Q: Which surface of the target does the binder cover?

A: The target is a Nocardiopsaceae response regulator with CheY-like receiver and winged-helix DNA-binding domains, though this sequence may be just one domain. The binder, an 85-residue minibinder, covers a largely nonpolar patch formed by two helices, nearby strands and loops. All structures and binding effects described here are computed, not measured.

Q: The target sequence is: MALSPVQAKIVECLIQNPGALVSRADLVARLSEEPSTPTRNALDLHVTRIRRKLTPLGLTIKAVRGRGYRLHAVED

The starting binder is: MKKKKKKKKKLAAAIAKIAADLFLLIISASGGGGVSDEAFELIAEAIREAPKDKLPEIARKLKKIAKKYPSDKANKLLRVAEELQ

Predicted complex (target, then binder):
Amino acid sequence: MALSPVQAKIVECLIQNPGALVSRADLVARLSEEPSTPTRNALDLHVTRIRRKLTPLGLTIKAVRGRGYRLHAVED
Amino acid sequence: MKKKKKKKKKLAAAIAKIAADLFLLIISASGGGGVSDEAFELIAEAIREAPKDKLPEIARKLKKIAKKYPSDKANKLLRVAEELQ
């Protein structure tokens, strides 16, 4: 299952500085530049769907409570 | 600081191994036209850092991607992988 254009944008934000915290505000602002402007709750749903696509590749997205998201390698 | 550095190295290695798969995931979302310059540069750098024994597989995958989603960025990434072999 392919990512949506919005989901691909989120991935691009997360990989620009791998492992760095990307704030919720930055992700929402980035998404607000798109024709379809998601709410904050939509961001969390997008991240959940992206995480499912990344896990088979050995990557995941960790939530930093109250702050945002960052990319991680899957670890045991 | 030590733990954070170790996680960054592990993440960089993980991205390098799946650089072609990550590119496919992004480019397929837009039918070939939507990969940002920043994402392209990160993926190109990941290919340059990939283990040498992985480069033939990465190039093979990039050939398939360039066939399915023709673009300058796909062709450039393929060239990067081929020149490093």

How do they meet?

A: The binder's first helix lies across the patch, from Glu75 past Pro18, Leu59 and Leu57 to Leu3. Its second helix and the preceding loop meet the target's Glu12, Ile15 and Gln16. Every substitution is in the binder, and each mutant is made from and compared with the incumbent, the best design so far.

Q: What happens with lysine 8 to proline and aspartate 21 to tyrosine, both in the first helix?

A: Predicted affinity is far lower. Lys8 grazes the target's Pro18 and Asp21 rests against its Leu57, but the mutant has no reliable placement. Proline may disrupt the helix, or tyrosine may be too bulky.

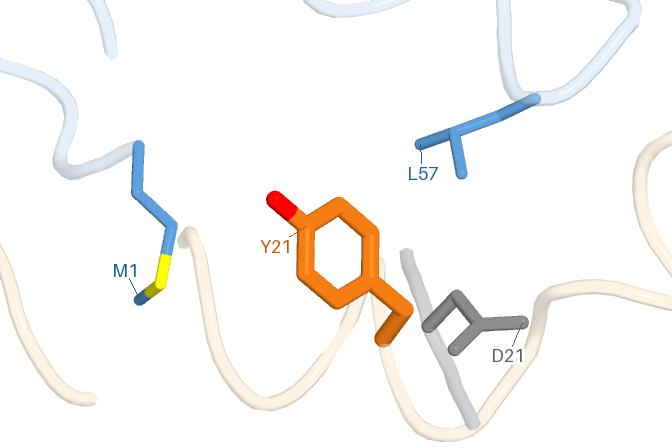
Aspartate 21 to tyrosine near the target's Met1 and Leu57, with the old side chain gray, the new one orange and target residues blue. Here and below, any dashes link polar atoms that lie close in one sampled model; a bond that most other predictions lack is treated as absent in the text.

Q: And aspartate 21 to leucine with leucine 42 to valine?

A: This ranks far worse, with no dependable binding arrangement. Leucine might seem to suit the target's Leu57, but it removes a charge, while valine shortens a second-helix contact with the target's Ile15 and Pro18. Either could be responsible.

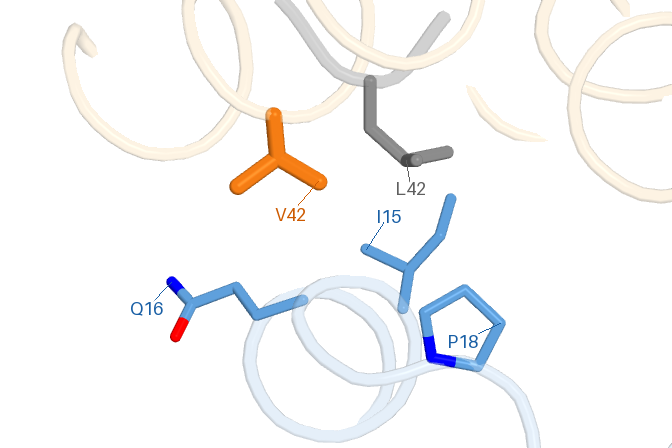
Leucine 42 to valine beside the target's Ile15, Gln16 and Pro18.

Q: What about lysine 8 to phenylalanine and serine 28 to glutamine?

A: The pair is expected to reduce affinity. Both light contacts become fuller, Phe8 against the target's Pro18 and Gln28 against its Ala2, so the contacts do not explain the decline.

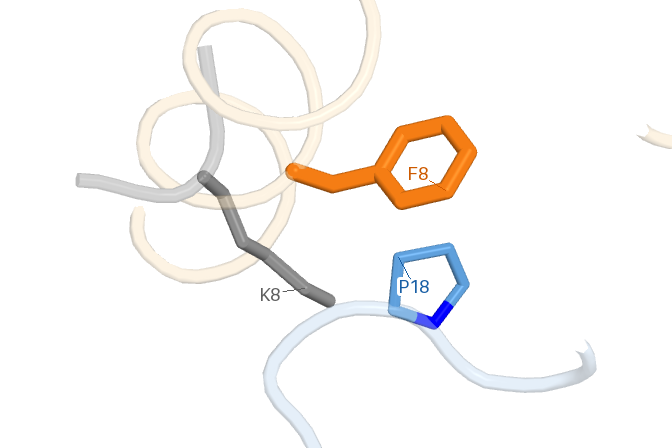
Lysine 8 to phenylalanine beside the target's Pro18.

Q: How does lysine 10 to arginine fare with leucine 84 to asparagine?

A: Predicted affinity is about unchanged. Lys10 lies against the target's Glu75, whereas Arg10 forms a salt bridge with Asp76. Position 84, in the fourth helix, has no lasting target contact either way. The starting design remains the incumbent.

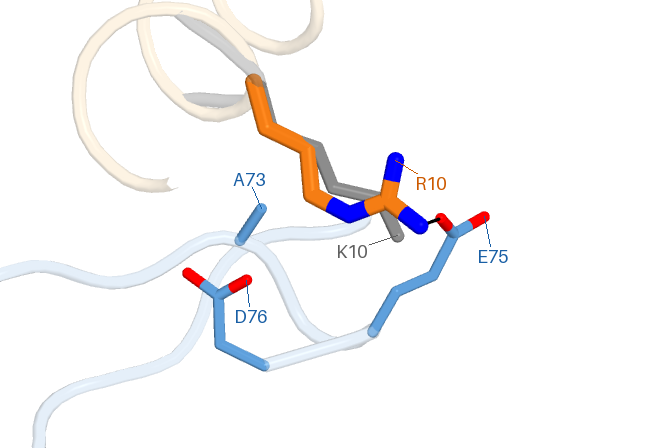
Lysine 10 to arginine near the target's Ala73, Glu75 and Asp76.

Q: Take leucine 25 to phenylalanine and alanine 29 to tyrosine.

A: They are expected to reduce affinity sharply. Both original residues sit against the target's Leu3, and Leu25 also meets its Lys53. The mutant cannot be placed with confidence, perhaps because two aromatic rings crowd this end of the helix.

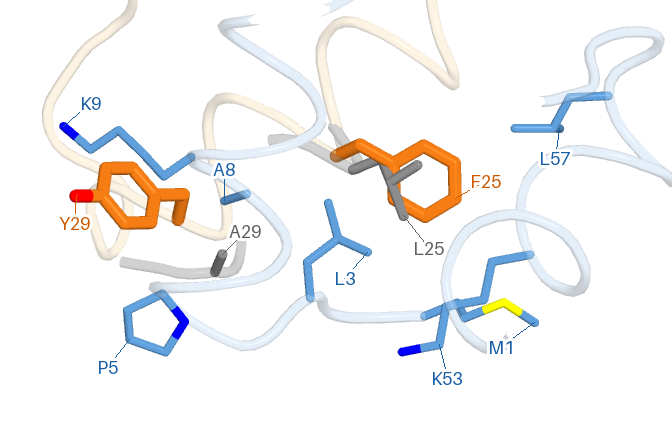
Leucine 25 to phenylalanine and alanine 29 to tyrosine, with target residues including Leu3, Pro5, Lys53 and Leu57.

Q: What of leucine 11 to tyrosine and isoleucine 15 to tryptophan?

A: The mutant ranks far worse. Leu11 nestles among the target's Pro18, Leu71, His72 and Ala73, and the binder's Ile15 meets Pro18 and Leu59. No convincing complex emerges, which suggests that at least one ring is too large for its space.

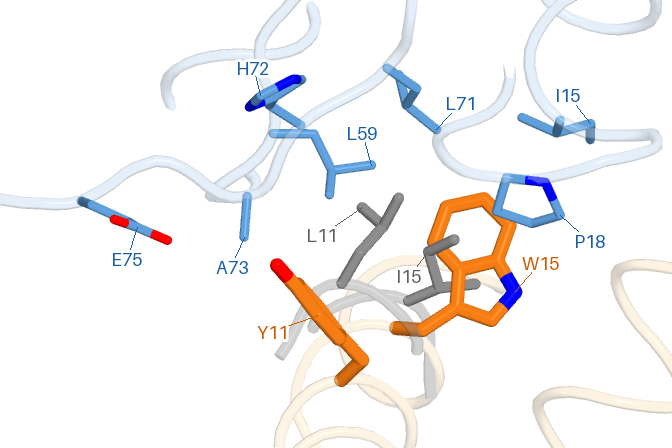
Leucine 11 to tyrosine and isoleucine 15 to tryptophan, overlaid on the earlier pose near the target's Pro18, Leu59, Leu71 and His72.

Q: And isoleucine 26 to glutamate with glutamate 38 to glutamine?

A: Predicted affinity is much lower, and the binder's placement becomes uncertain. Ile26 touches the target's Val11 and Glu12, so glutamate would put an acid beside a nonpolar residue and another acid. That seems more disruptive than the mild change at Glu38, next to the target's Gln16, though neither is tested alone.

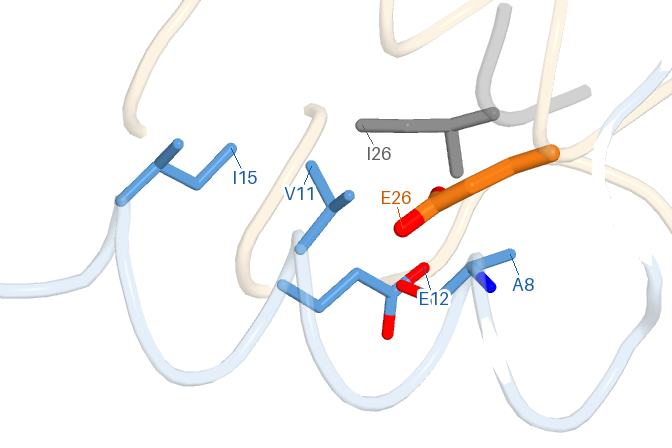
Isoleucine 26 to glutamate, overlaid on the earlier pose near the target's Ala8, Val11, Glu12 and Ile15.

Q: What do leucine 11 to valine and alanine 39 to valine do?

A: They leave the ranking about level. Val11 keeps the target's Pro18, Leu71 and His72, trading Ala73 for Gly19, and Val39 still meets its Glu12. Neighboring contacts come and go, but modest aliphatic changes appear tolerable here. Neither is kept.

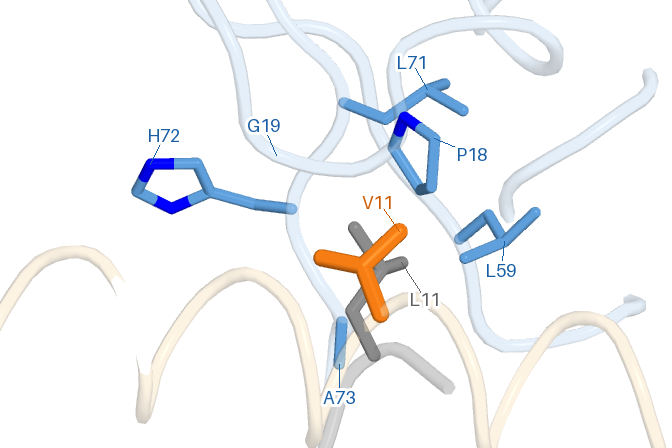
Leucine 11 to valine among the target's Pro18, Gly19, Leu59, Leu71, His72 and Ala73.

Q: What about lysine 10 to arginine with glutamate 38 to glycine?

A: This is expected to enhance affinity, and it becomes the incumbent. Arg10 again bridges to the target's Asp76, while Gly38 only brushes its Gln16. The binder's Ser36 shifts a hydrogen bond from Glu12 to Gln16, and Ala39 gains the target's Ile15. Arginine brought no gain in its earlier pairing, so removing Glu38 may matter, perhaps by letting the second helix settle against the target.

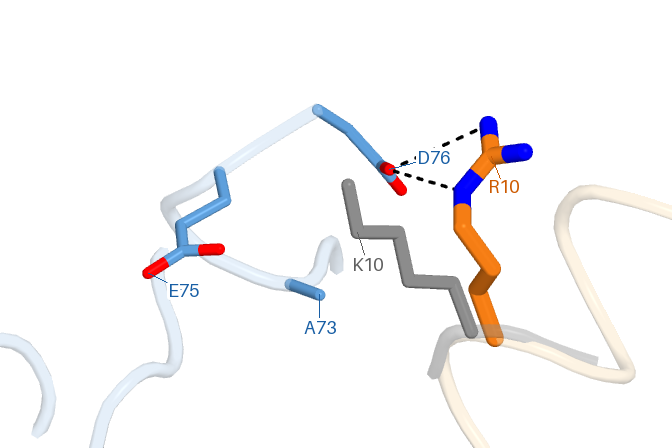
Lysine 10 to arginine beside the target's Ala73, Glu75 and Asp76.

Q: How about lysine 9 to arginine and leucine 42 to glycine?

A: The mutant ranks about the same, so the incumbent stays. Position 9 makes no persistent contact. Gly42 gives up leucine's hold on the target's Ile15 and Pro18, only skimming Ile15 and Gln16, while the binder's Ile18 and Leu22 gain contact with Leu59. Leu42 therefore looks dispensable.

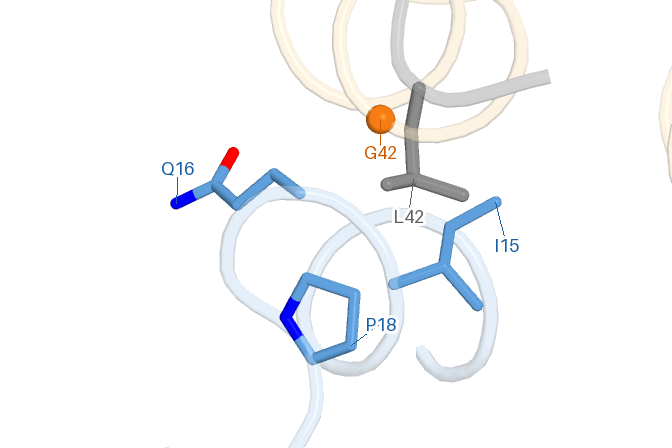
Leucine 42 to glycine near the target's Ile15, Gln16 and Pro18.

Q: And arginine 10 to lysine with leucine 22 to valine?

A: Predicted affinity is far lower. Lys10 forms its salt bridge with the target's Glu75 instead of Asp76. Val22 still touches the target's Ile15, but the binder's Ala39 no longer does. Since lysine and arginine ranked alike earlier, the shorter, less helix-friendly valine is the likelier cause.

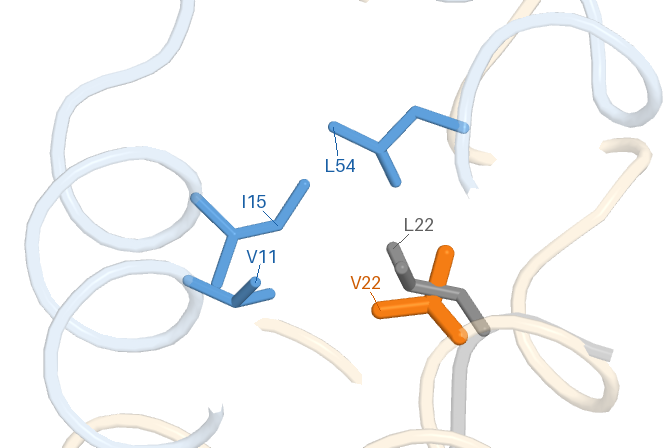
Leucine 22 to valine near the target's Val11, Ile15 and Leu54.

Q: What happens with leucine 22 to isoleucine and leucine 25 to valine?

A: This ranks far worse, with no trustworthy placement. The leucines meet the target's Ile15 and Leu3, respectively. Both replacements remain nonpolar but branch close to the backbone, so shape or helix stability may be the problem.

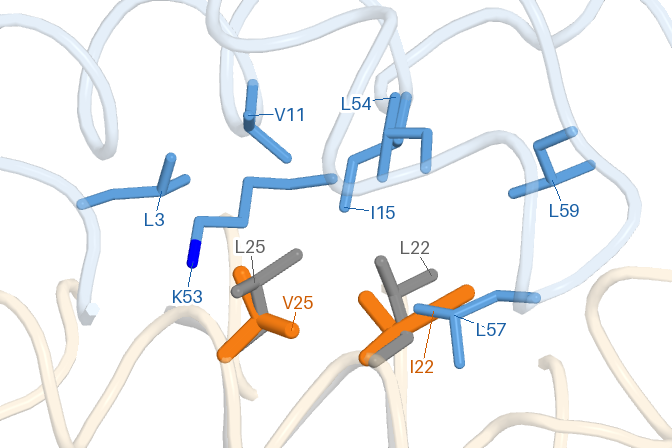
Leucine 22 to isoleucine and leucine 25 to valine, with target residues including Leu3, Val11, Ile15 and Leu57.

Q: What of lysine 7 to glutamate and leucine 24 to glutamate?

A: Little change in affinity is expected, and neither is carried forward. Lys7 just reaches the target's His72, while Glu7 sits near the like-charged Glu75. Position 24 stays clear of the interface. Any repulsion may be weak, or offset by Arg10's added contact with the target's Ala73.

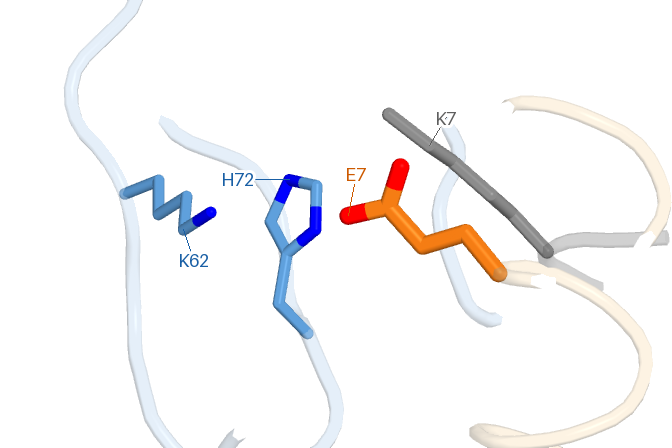
Lysine 7 to glutamate near the target's Lys62 and His72.

Q: Take lysine 8 to phenylalanine and alanine 29 to valine.

A: These are expected to reduce affinity greatly. Lys8 grazes the target's Pro18 and Ala29 lies against its Leu3, but the mutant has no credible binding arrangement. Phe8 kept a defined placement in its earlier pairing, so crowding at position 29 is plausible, as with tyrosine there.

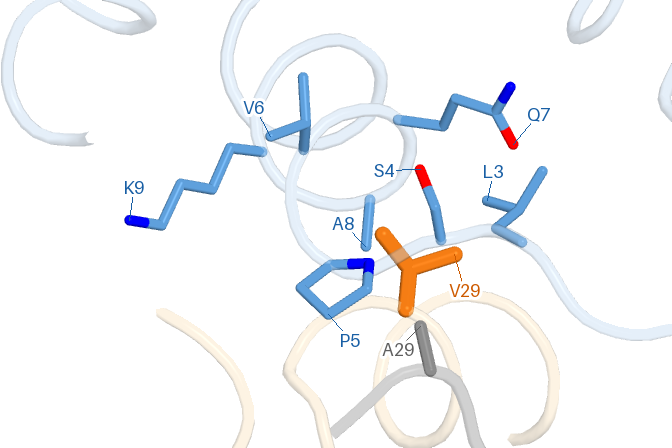
Alanine 29 to valine, overlaid on the earlier pose near target residues including Leu3, Pro5 and Ala8.

Q: How does alanine 12 to leucine fare with leucine 42 to glycine?

A: Predicted affinity is higher, making this the new incumbent. Ala12 has no stable target contact, whereas Leu12 reaches Pro18, whose ring suits a nonpolar partner. Gly42 only brushes the target's Ile15, Gln16 and Pro18, and the binder's Asp21 loses its contact with Leu57. Gly42 brought no gain in its earlier pairing, so Leu12 probably contributes, though the two may cooperate.

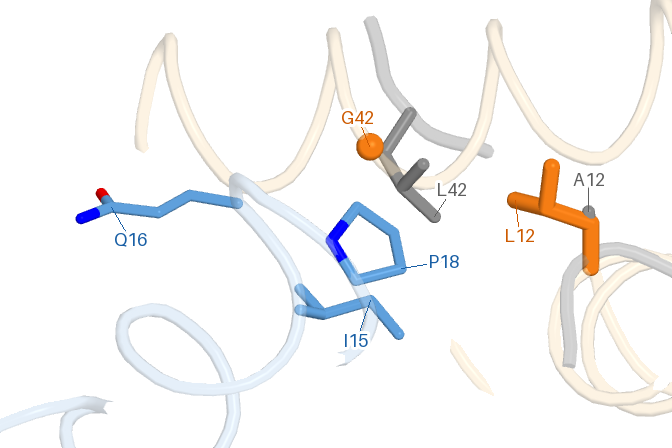
Alanine 12 to leucine and leucine 42 to glycine around the target's Ile15, Gln16 and Pro18.

Q: And alanine 14 to lysine with glycine 42 to arginine?

A: The ranking holds about steady, and the incumbent stays. Lys14 lies against the target's Gly58 and Leu59, and Arg42 against its Ile15, Gln16 and Pro18, all previously faint contacts. Burying parts of charged side chains may cost as much as the extra packing gains.

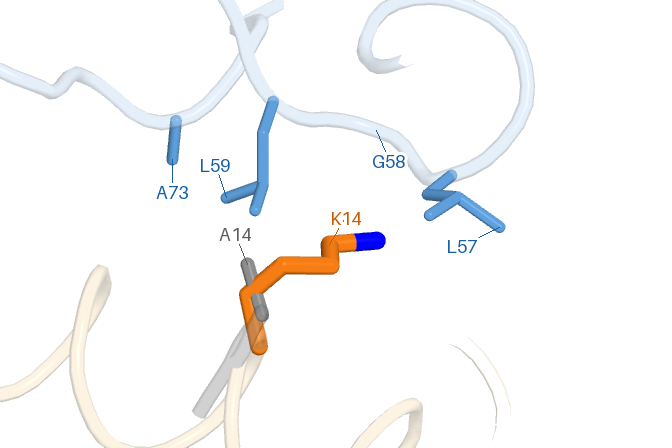
Alanine 14 to lysine near the target's Leu57, Gly58, Leu59 and Ala73.

Q: Which design is best overall?

A: It combines lysine 10 to arginine, alanine 12 to leucine, glutamate 38 to glycine and leucine 42 to glycine. It ranks far better than the start, and its interface is predicted with confidence.

Its sequence is: MKKKKKKKKRLLAAIAKIAADLFLLIISASGGGGVSDGAFEGIAEAIREAPKDKLPEIARKLKKIAKKYPSDKANKLLRVAEELQ

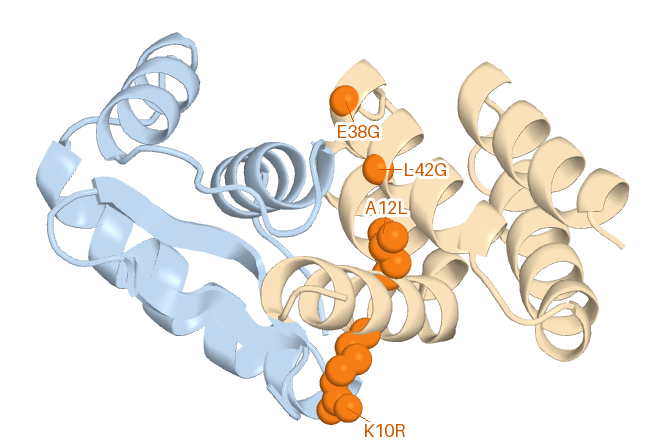
The final complex, with the target pale blue, the binder pale orange and side chains that differ from the start as orange spheres.

Q: What does this target want from a binder?

A: The predictions favor an aliphatic stripe along the first helix. Leu11, Leu12 and Ile15 surround the target's Pro18; Ile18 and Leu22 meet its Leu59; Ile26 covers its Val11; and Leu25 and a small Ala29 meet its Leu3. At one end, Arg10 pairs with the target's Glu75 and Asp76. Alongside, Ser36 makes a backbone hydrogen bond to the target's Glu12, and Ala39 and Ile43 rest on its Ile15. Glycine suits position 38, while position 42 accepts varied sizes.

Because substitutions come in pairs, the cautions are inferences. The predictions disfavor aromatic rings at positions 8, 11, 15, 25 and 29, proline in the first helix, valine or isoleucine at 22, valine at 25 or 29, an acid at 26, and nonpolar or aromatic replacements for Asp21.